The starting design is a miniprotein that rests its second and third helices against the target, a DUF3263 domain-containing protein from Nocardioidaceae.

Target: MHGPEDQLSDLDREILAFEEDWVSHAGTKDEAVRARFDLTPTGYHQLLNRLIDLPAAEAHAPRLVRRLRRRRTARHEERSARRSATS

Starting binder: PLSKREVLREALRQIREIRRRAREGPYRVFEPIVALQRLFRRNLPEGEADELVAALNGVQDAVGPGLPAVLEQIRRAEEAVRRVLS

Modelled complex:
Amino acid sequence: MHGPEDQLSDLDREILAFEEDWVSHAGTKDEAVRARFDLTPTGYHQLLNRLIDLPAAEAHAPRLVRRLRRRRTARHEERSARRSATS
Amino acid sequence: PLSKREVLREALRQIREIRRRAREGPYRVFEPIVALQRLFRRNLPEGEADELVAALNGVQDAVGPGLPAVLEQIRRAEEAVRRVLS
């Protein structure tokens, strides 16, 4: 039967697949997200950030989830550095 | 194809369900919100579809801030549907 890792929604799984396969294209990621999922950039960001912290997501795609967490941490550190550099 | 009135009455039923799901967990609103936005795009004139989709985008954006913000945006979306229905 299904364990706790099966608590990902179909949307959750599609988002993880999209992140795995995303390569910068002619359009922006925000446009691709809207076209594929009908999600606003803000909504997508909130959903993705929650998703990559779920144990079920890590169980489903551990290397991807760890990569996305590192990317989030790097963006946070970059934003903090910019705020410190600008008065 | 569904009539405009049938679409908007179905939307009101779906909004009640979305409100219930939000109370169980705000992140549970994304899938039914997207489904409802698609329903509007398929069945309503572009101007009205755009207005109602924008109201539902407000719900999506409110998930991060939390349940009180989500509930307020659901209320505004319901008002928008009722305005178009009237």

On binder helix 2, Tyr27, Phe30 and Val34 lie along a target surface that includes Leu39, Gly43 and Leu47. The binder's Glu31 reaches target Ser9 and Leu11, while its Arg38 and Arg41 form salt bridges with target Asp38. From helix 3, Asn57, Gln60 and Asp61 gather around target Thr40.

All structures and binding changes here are computed, and none is confirmed by measurement. Each candidate mutates the template, the best binder so far.

## Candidate 1

Binder Val34 packs against target Asp38 and Leu39. Would the binder be predicted to bind better or worse after Val34→Thr?

Result: Worse, with no reliable placement on the target. Threonine is similar in size, so its polar hydroxyl may be unwelcome beside the leucine.

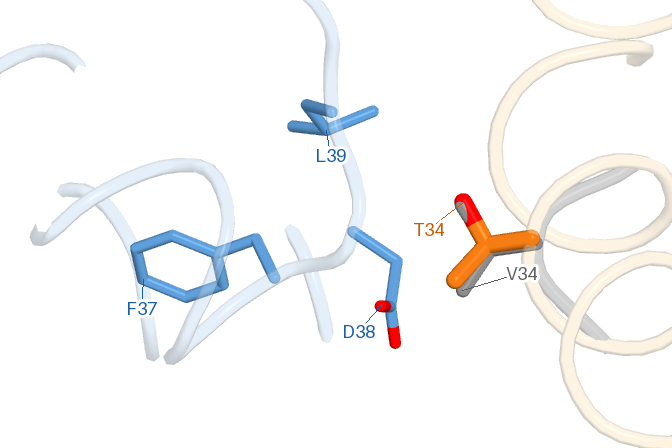
Val34→Thr overlaid on the template's pose near target Phe37, Asp38 and Leu39, with the old side chain gray, the new orange and target residues blue. In every panel, a dashed line is a polar contact in that particular model; only those that persist from model to model count as bonds in the text.

## Candidate 2

Binder Gln37 grazes target Asp38. In the model, does Gln37→His tighten or loosen the complex?

Result: It loosens the modelled complex, leaving the pose uncertain. Such a light original contact offers little explanation.

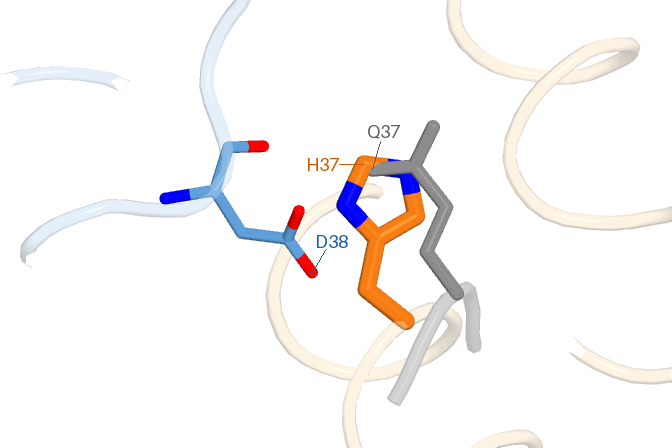
Gln37→His beside target Asp38.

## Candidate 3

Binder Gln37 skims target Asp38, and Pro65, in helix 3, has no lasting target contact. True or false: Gln37→Phe with Pro65→Gln is predicted to cost binding.

Result: False; predicted binding improves, and this becomes the template. Phe37 packs on target Asp38, while Gln65 makes no stable contact. The pose shifts: binder Arg38 trades target Asp38 for Glu14, Val34 reaches target Leu11, and Gln60 gains a hydrogen bond to target Thr40. Binder Tyr27 and Asn57 lose packing on target Arg50 and Thr40. The ring may help, but neither mutation can be credited alone.

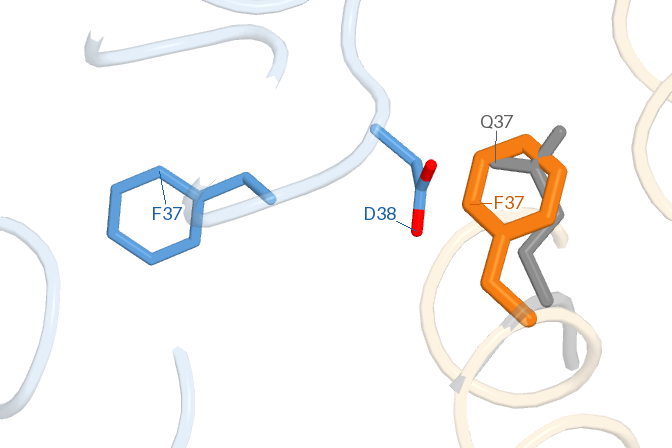
Gln37→Phe near target Phe37 and Asp38, with the old binder overlaid on the new pose.

## Candidate 4

Binder Glu51, in helix 3, has no regular target partner. What happens to predicted binding with Glu51→Ala?

Result: It probably improves, and the mutation is kept. Ala51 has no partner either, but binder Tyr27 and Asn57 recover their lost packing, Val53 meets target Asp38, and Gln60 loses its new hydrogen bond. The effect seems indirect, perhaps because alanine favors helices.

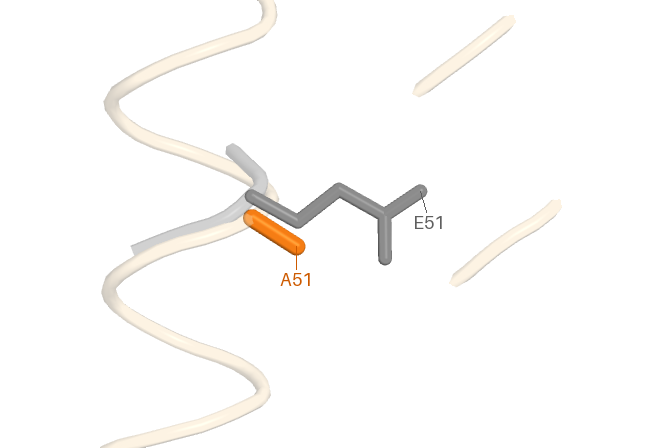
Glu51→Ala, with the old binder overlaid on the new pose and no target residue close enough to draw.

## Candidate 5

Binder Gln14, in helix 1, makes no consistent target contact. Is binding expected to be better or worse after Gln14→Arg?

Result: Better in the model, so Arg14 joins the template. It also stays off the target, and the contacts do not explain the gain.

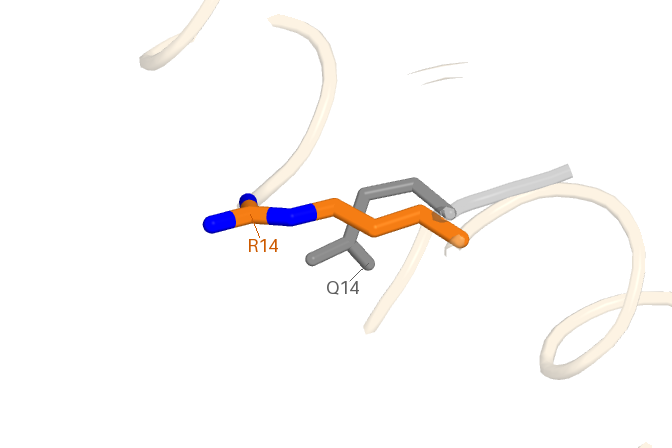
Gln14→Arg, with no target residue close enough to draw.

## Candidate 6

Binder Arg41 forms a salt bridge with target Asp38. Does Arg41→His tighten or loosen the computed complex?

Result: It loosens it greatly, and no dependable pose emerges. Histidine, shorter and mostly uncharged, probably cannot replace arginine's long reach and positively charged tip.

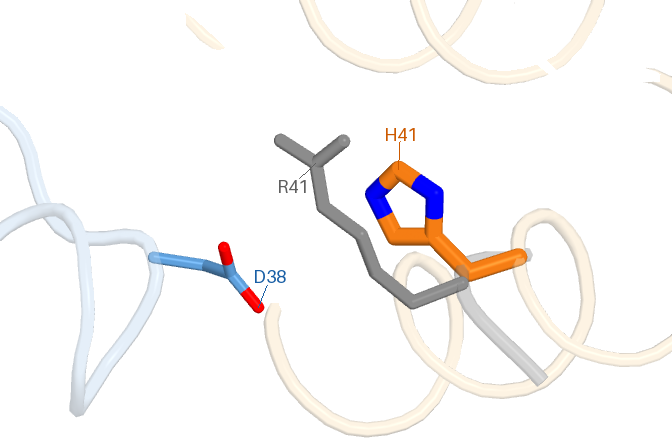
Arg41→His beside target Asp38.

## Candidate 7

Binder Phe37 packs on target Asp38, and Arg41 pairs with its charge. True or false: Phe37→Arg with Arg41→Lys would cost binding in the model.

Result: True; much predicted binding is lost, along with any clear placement. Lysine keeps the charge but lacks arginine's forked hydrogen-bonding group, and the phenyl ring is gone too. Either change could be responsible.

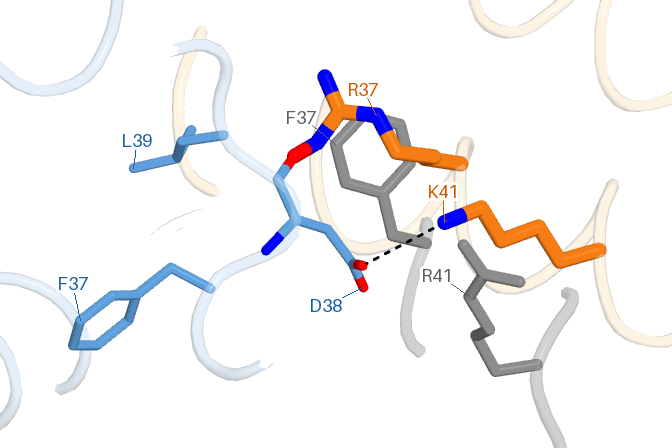
Phe37→Arg and Arg41→Lys near target Phe37, Asp38 and Leu39.

## Candidate 8

Binder Phe30 covers target Leu39, Gly43 and Leu47. What happens to modelled binding with Phe30→Val?

Result: It probably deteriorates sharply, and the pose becomes unreliable. Glycine leaves room between the leucines that a ring can fill and valine likely cannot.

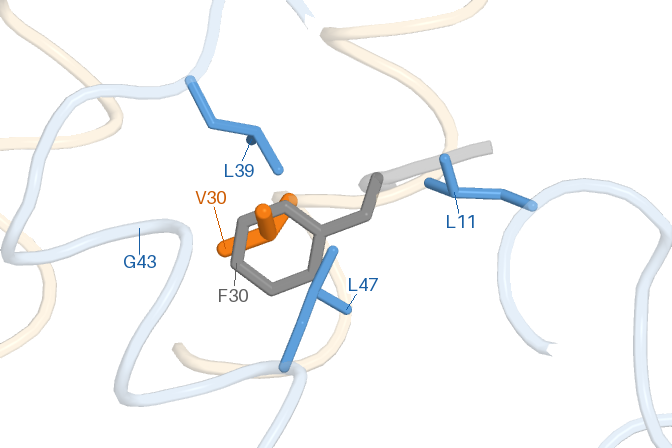
Phe30→Val among target Leu11, Leu39, Gly43 and Leu47.

## Candidate 9

Binder Asn57 rests on target Thr40. Would predicted binding be better or worse after Asn57→Tyr?

Result: Far worse. Tyr57 packs on target Arg34 and Thr40, and binder Asp61 adds packing on that threonine. However, binder Val34 leaves target Leu11, and Arg38 loses its salt bridge to target Glu14. The bulky ring may lever helix 2 out of position.

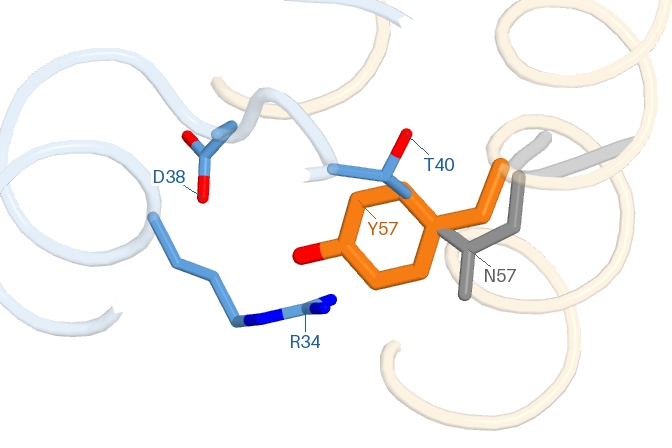
Asn57→Tyr near target Arg34, Asp38 and Thr40.

## Candidate 10

Binder Asp61 hydrogen-bonds to target Thr40 and packs on Thr42, while binder Val63 brushes target Gln46. In the model, do Asp61→His and Val63→Gln together tighten or loosen the complex?

Result: They loosen the modelled complex severely, leaving no trustworthy pose. Losing aspartate's compact hydrogen-bond acceptor is a plausible cause, though the mutations are not tested separately.

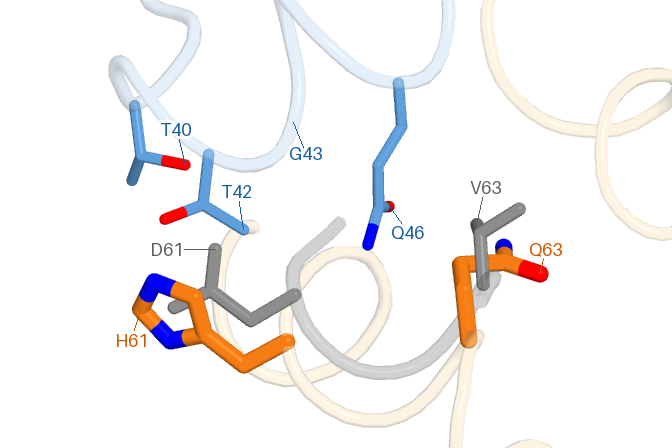
Asp61→His and Val63→Gln near target Thr40, Thr42, Gly43 and Gln46.

## Candidate 11

Binder Glu31 packs on target Leu11 and sits near the similarly charged Asp10. True or false: Glu31→Arg is predicted to cost binding.

Result: True; the predicted loss is large, with no settled pose. Reversing the charge looks attractive, but the longer arginine may fit poorly against Leu11. Nearby charges alone do not explain this outcome.

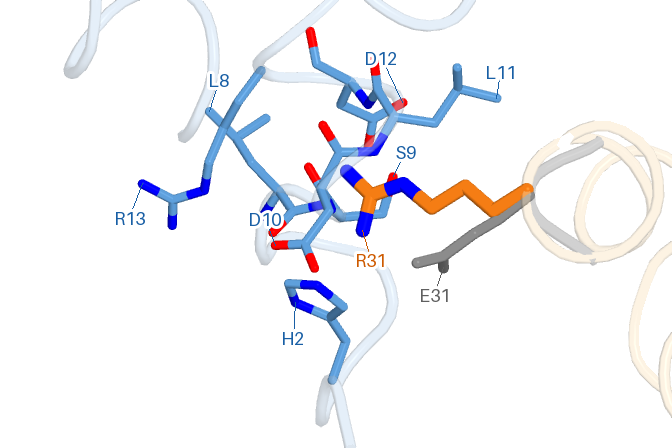
Glu31→Arg overlaid on the template's pose near target Ser9, Asp10, Leu11 and Arg13.

## Candidate 12

Binder Phe37 lies against target Asp38. What happens to computed binding with Phe37→Trp?

Result: It probably falls steeply, and the model cannot place the binder with confidence. Tryptophan may be too large. Since histidine also fares poorly here, an aromatic ring alone seems insufficient.

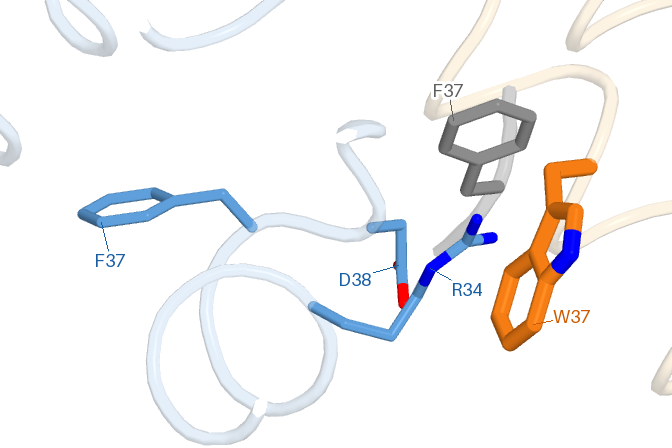
Phe37→Trp near target Arg34, Phe37 and Asp38.

## Candidate 13

Binder Asn57 touches target Thr40. Is the binder expected to bind better or worse after Asn57→Phe?

Result: Much worse in the model. Like tyrosine, Phe57 packs on target Arg34 and Thr40. Despite some new packing elsewhere, binder Val34 loses target Leu11 and Leu39, and Arg38 loses target Glu14. This points to the ring's bulk rather than tyrosine's hydroxyl.

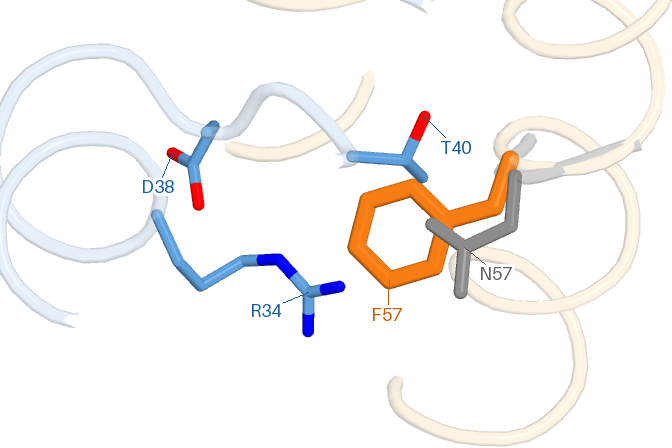
Asn57→Phe near target Arg34, Asp38 and Thr40.

## Candidate 14

Binder Arg38 forms a salt bridge with target Glu14 and lies near the positive target Arg36. Does Arg38→Pro tighten or loosen the modelled complex?

Result: It loosens it. Pro38 holds no target contact. Binder Val34 exchanges target Leu11 and Leu39 for Asp38, which binder Val53 leaves. Tyr27 and Glu31 on the binder gain contacts, but these apparently cannot offset the missing salt bridge and a possibly distorted helix.

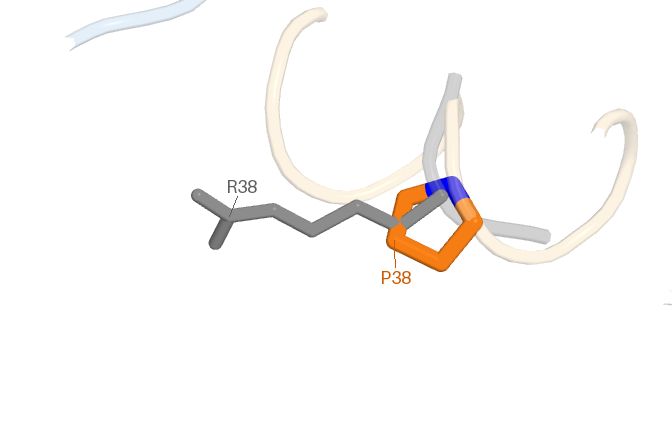
Arg38→Pro, with the old binder overlaid on the new pose and no target residue close enough to draw.

## Candidate 15

Binder Gln60 hydrogen-bonds to the backbone of target Asp38 and Thr40 and packs on Leu39. True or false: Gln60→Ala would cost predicted binding.

Result: False; the model shows a gain, and this becomes the template. Ala60 only skims target Leu39, Gly43 and Gln46. Binder Asn57 now bonds to the target Asp38 backbone, Phe37 reaches target Leu39, and Asp61 packs on target Thr40. A smaller side chain may let its neighbors settle closer.

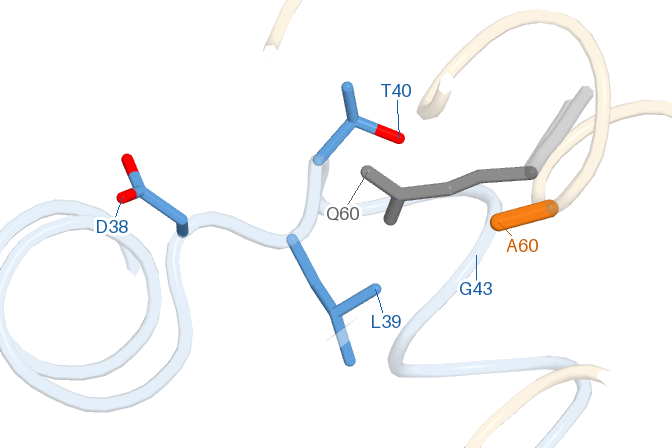
Gln60→Ala near target Asp38, Leu39, Thr40 and Gly43.

## Candidate 16

Binder Glu48, in helix 3, does not regularly touch the target. What happens to predicted binding with Glu48→Leu?

Result: It probably stays level, and the template is unchanged. Leu48 also lies clear of the target, which may explain the indifference.

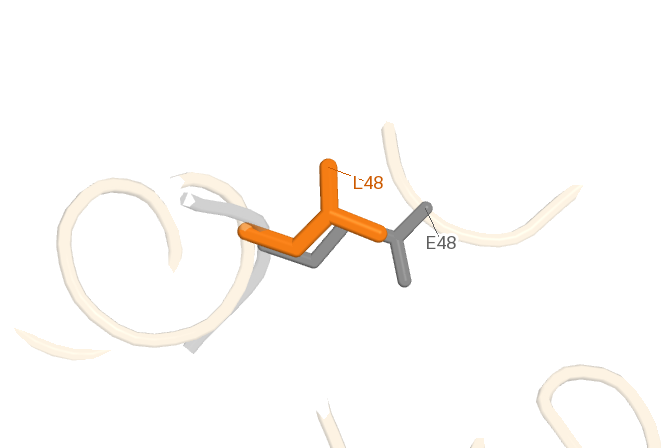
Glu48→Leu, with no target residue close enough to draw.

## What this target wants

The best design is candidate 15, carrying Gln14→Arg, Gln37→Phe, Glu51→Ala, Gln60→Ala and Pro65→Gln. It is predicted to bind far better than the start, with a confidently modelled interface.

Final binder: PLSKREVLREALRRIREIRRRAREGPYRVFEPIVALFRLFRRNLPEGEADALVAALNGVADAVGQGLPAVLEQIRRAEEAVRRVLS

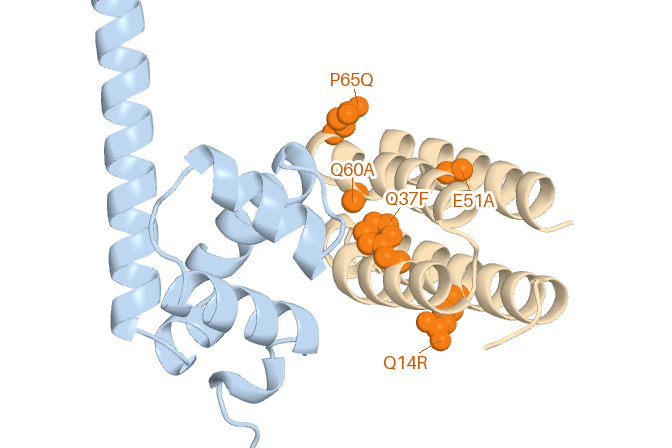
The final complex, with the target pale blue, the binder pale orange and mutated side chains as orange spheres.

On binder helix 2, the predictions favor nonpolar cover for the target's leucines: a large ring at 30, valine at 34 and phenylalanine at 37, though the last is introduced together with Gln65. They favor arginines at 38 and 41, facing target Glu14 and Asp38, and glutamate over arginine at 31. Binder Tyr27 packs on target Gln46 and Arg50 but is never varied.

On binder helix 3, they favor compact residues. Asn57 bonds to the target Asp38 backbone, Ala60 leaves room, and Asp61 bonds to target Thr40 and the Gly43 backbone. Away from the interface, binder Arg14 and Ala51 help in the model for less obvious reasons.

The predictions argue against shrinking binder position 30, making 34 polar, placing histidine or tryptophan at 37, proline at 38 or histidine at 41, and adding bulky rings at 57.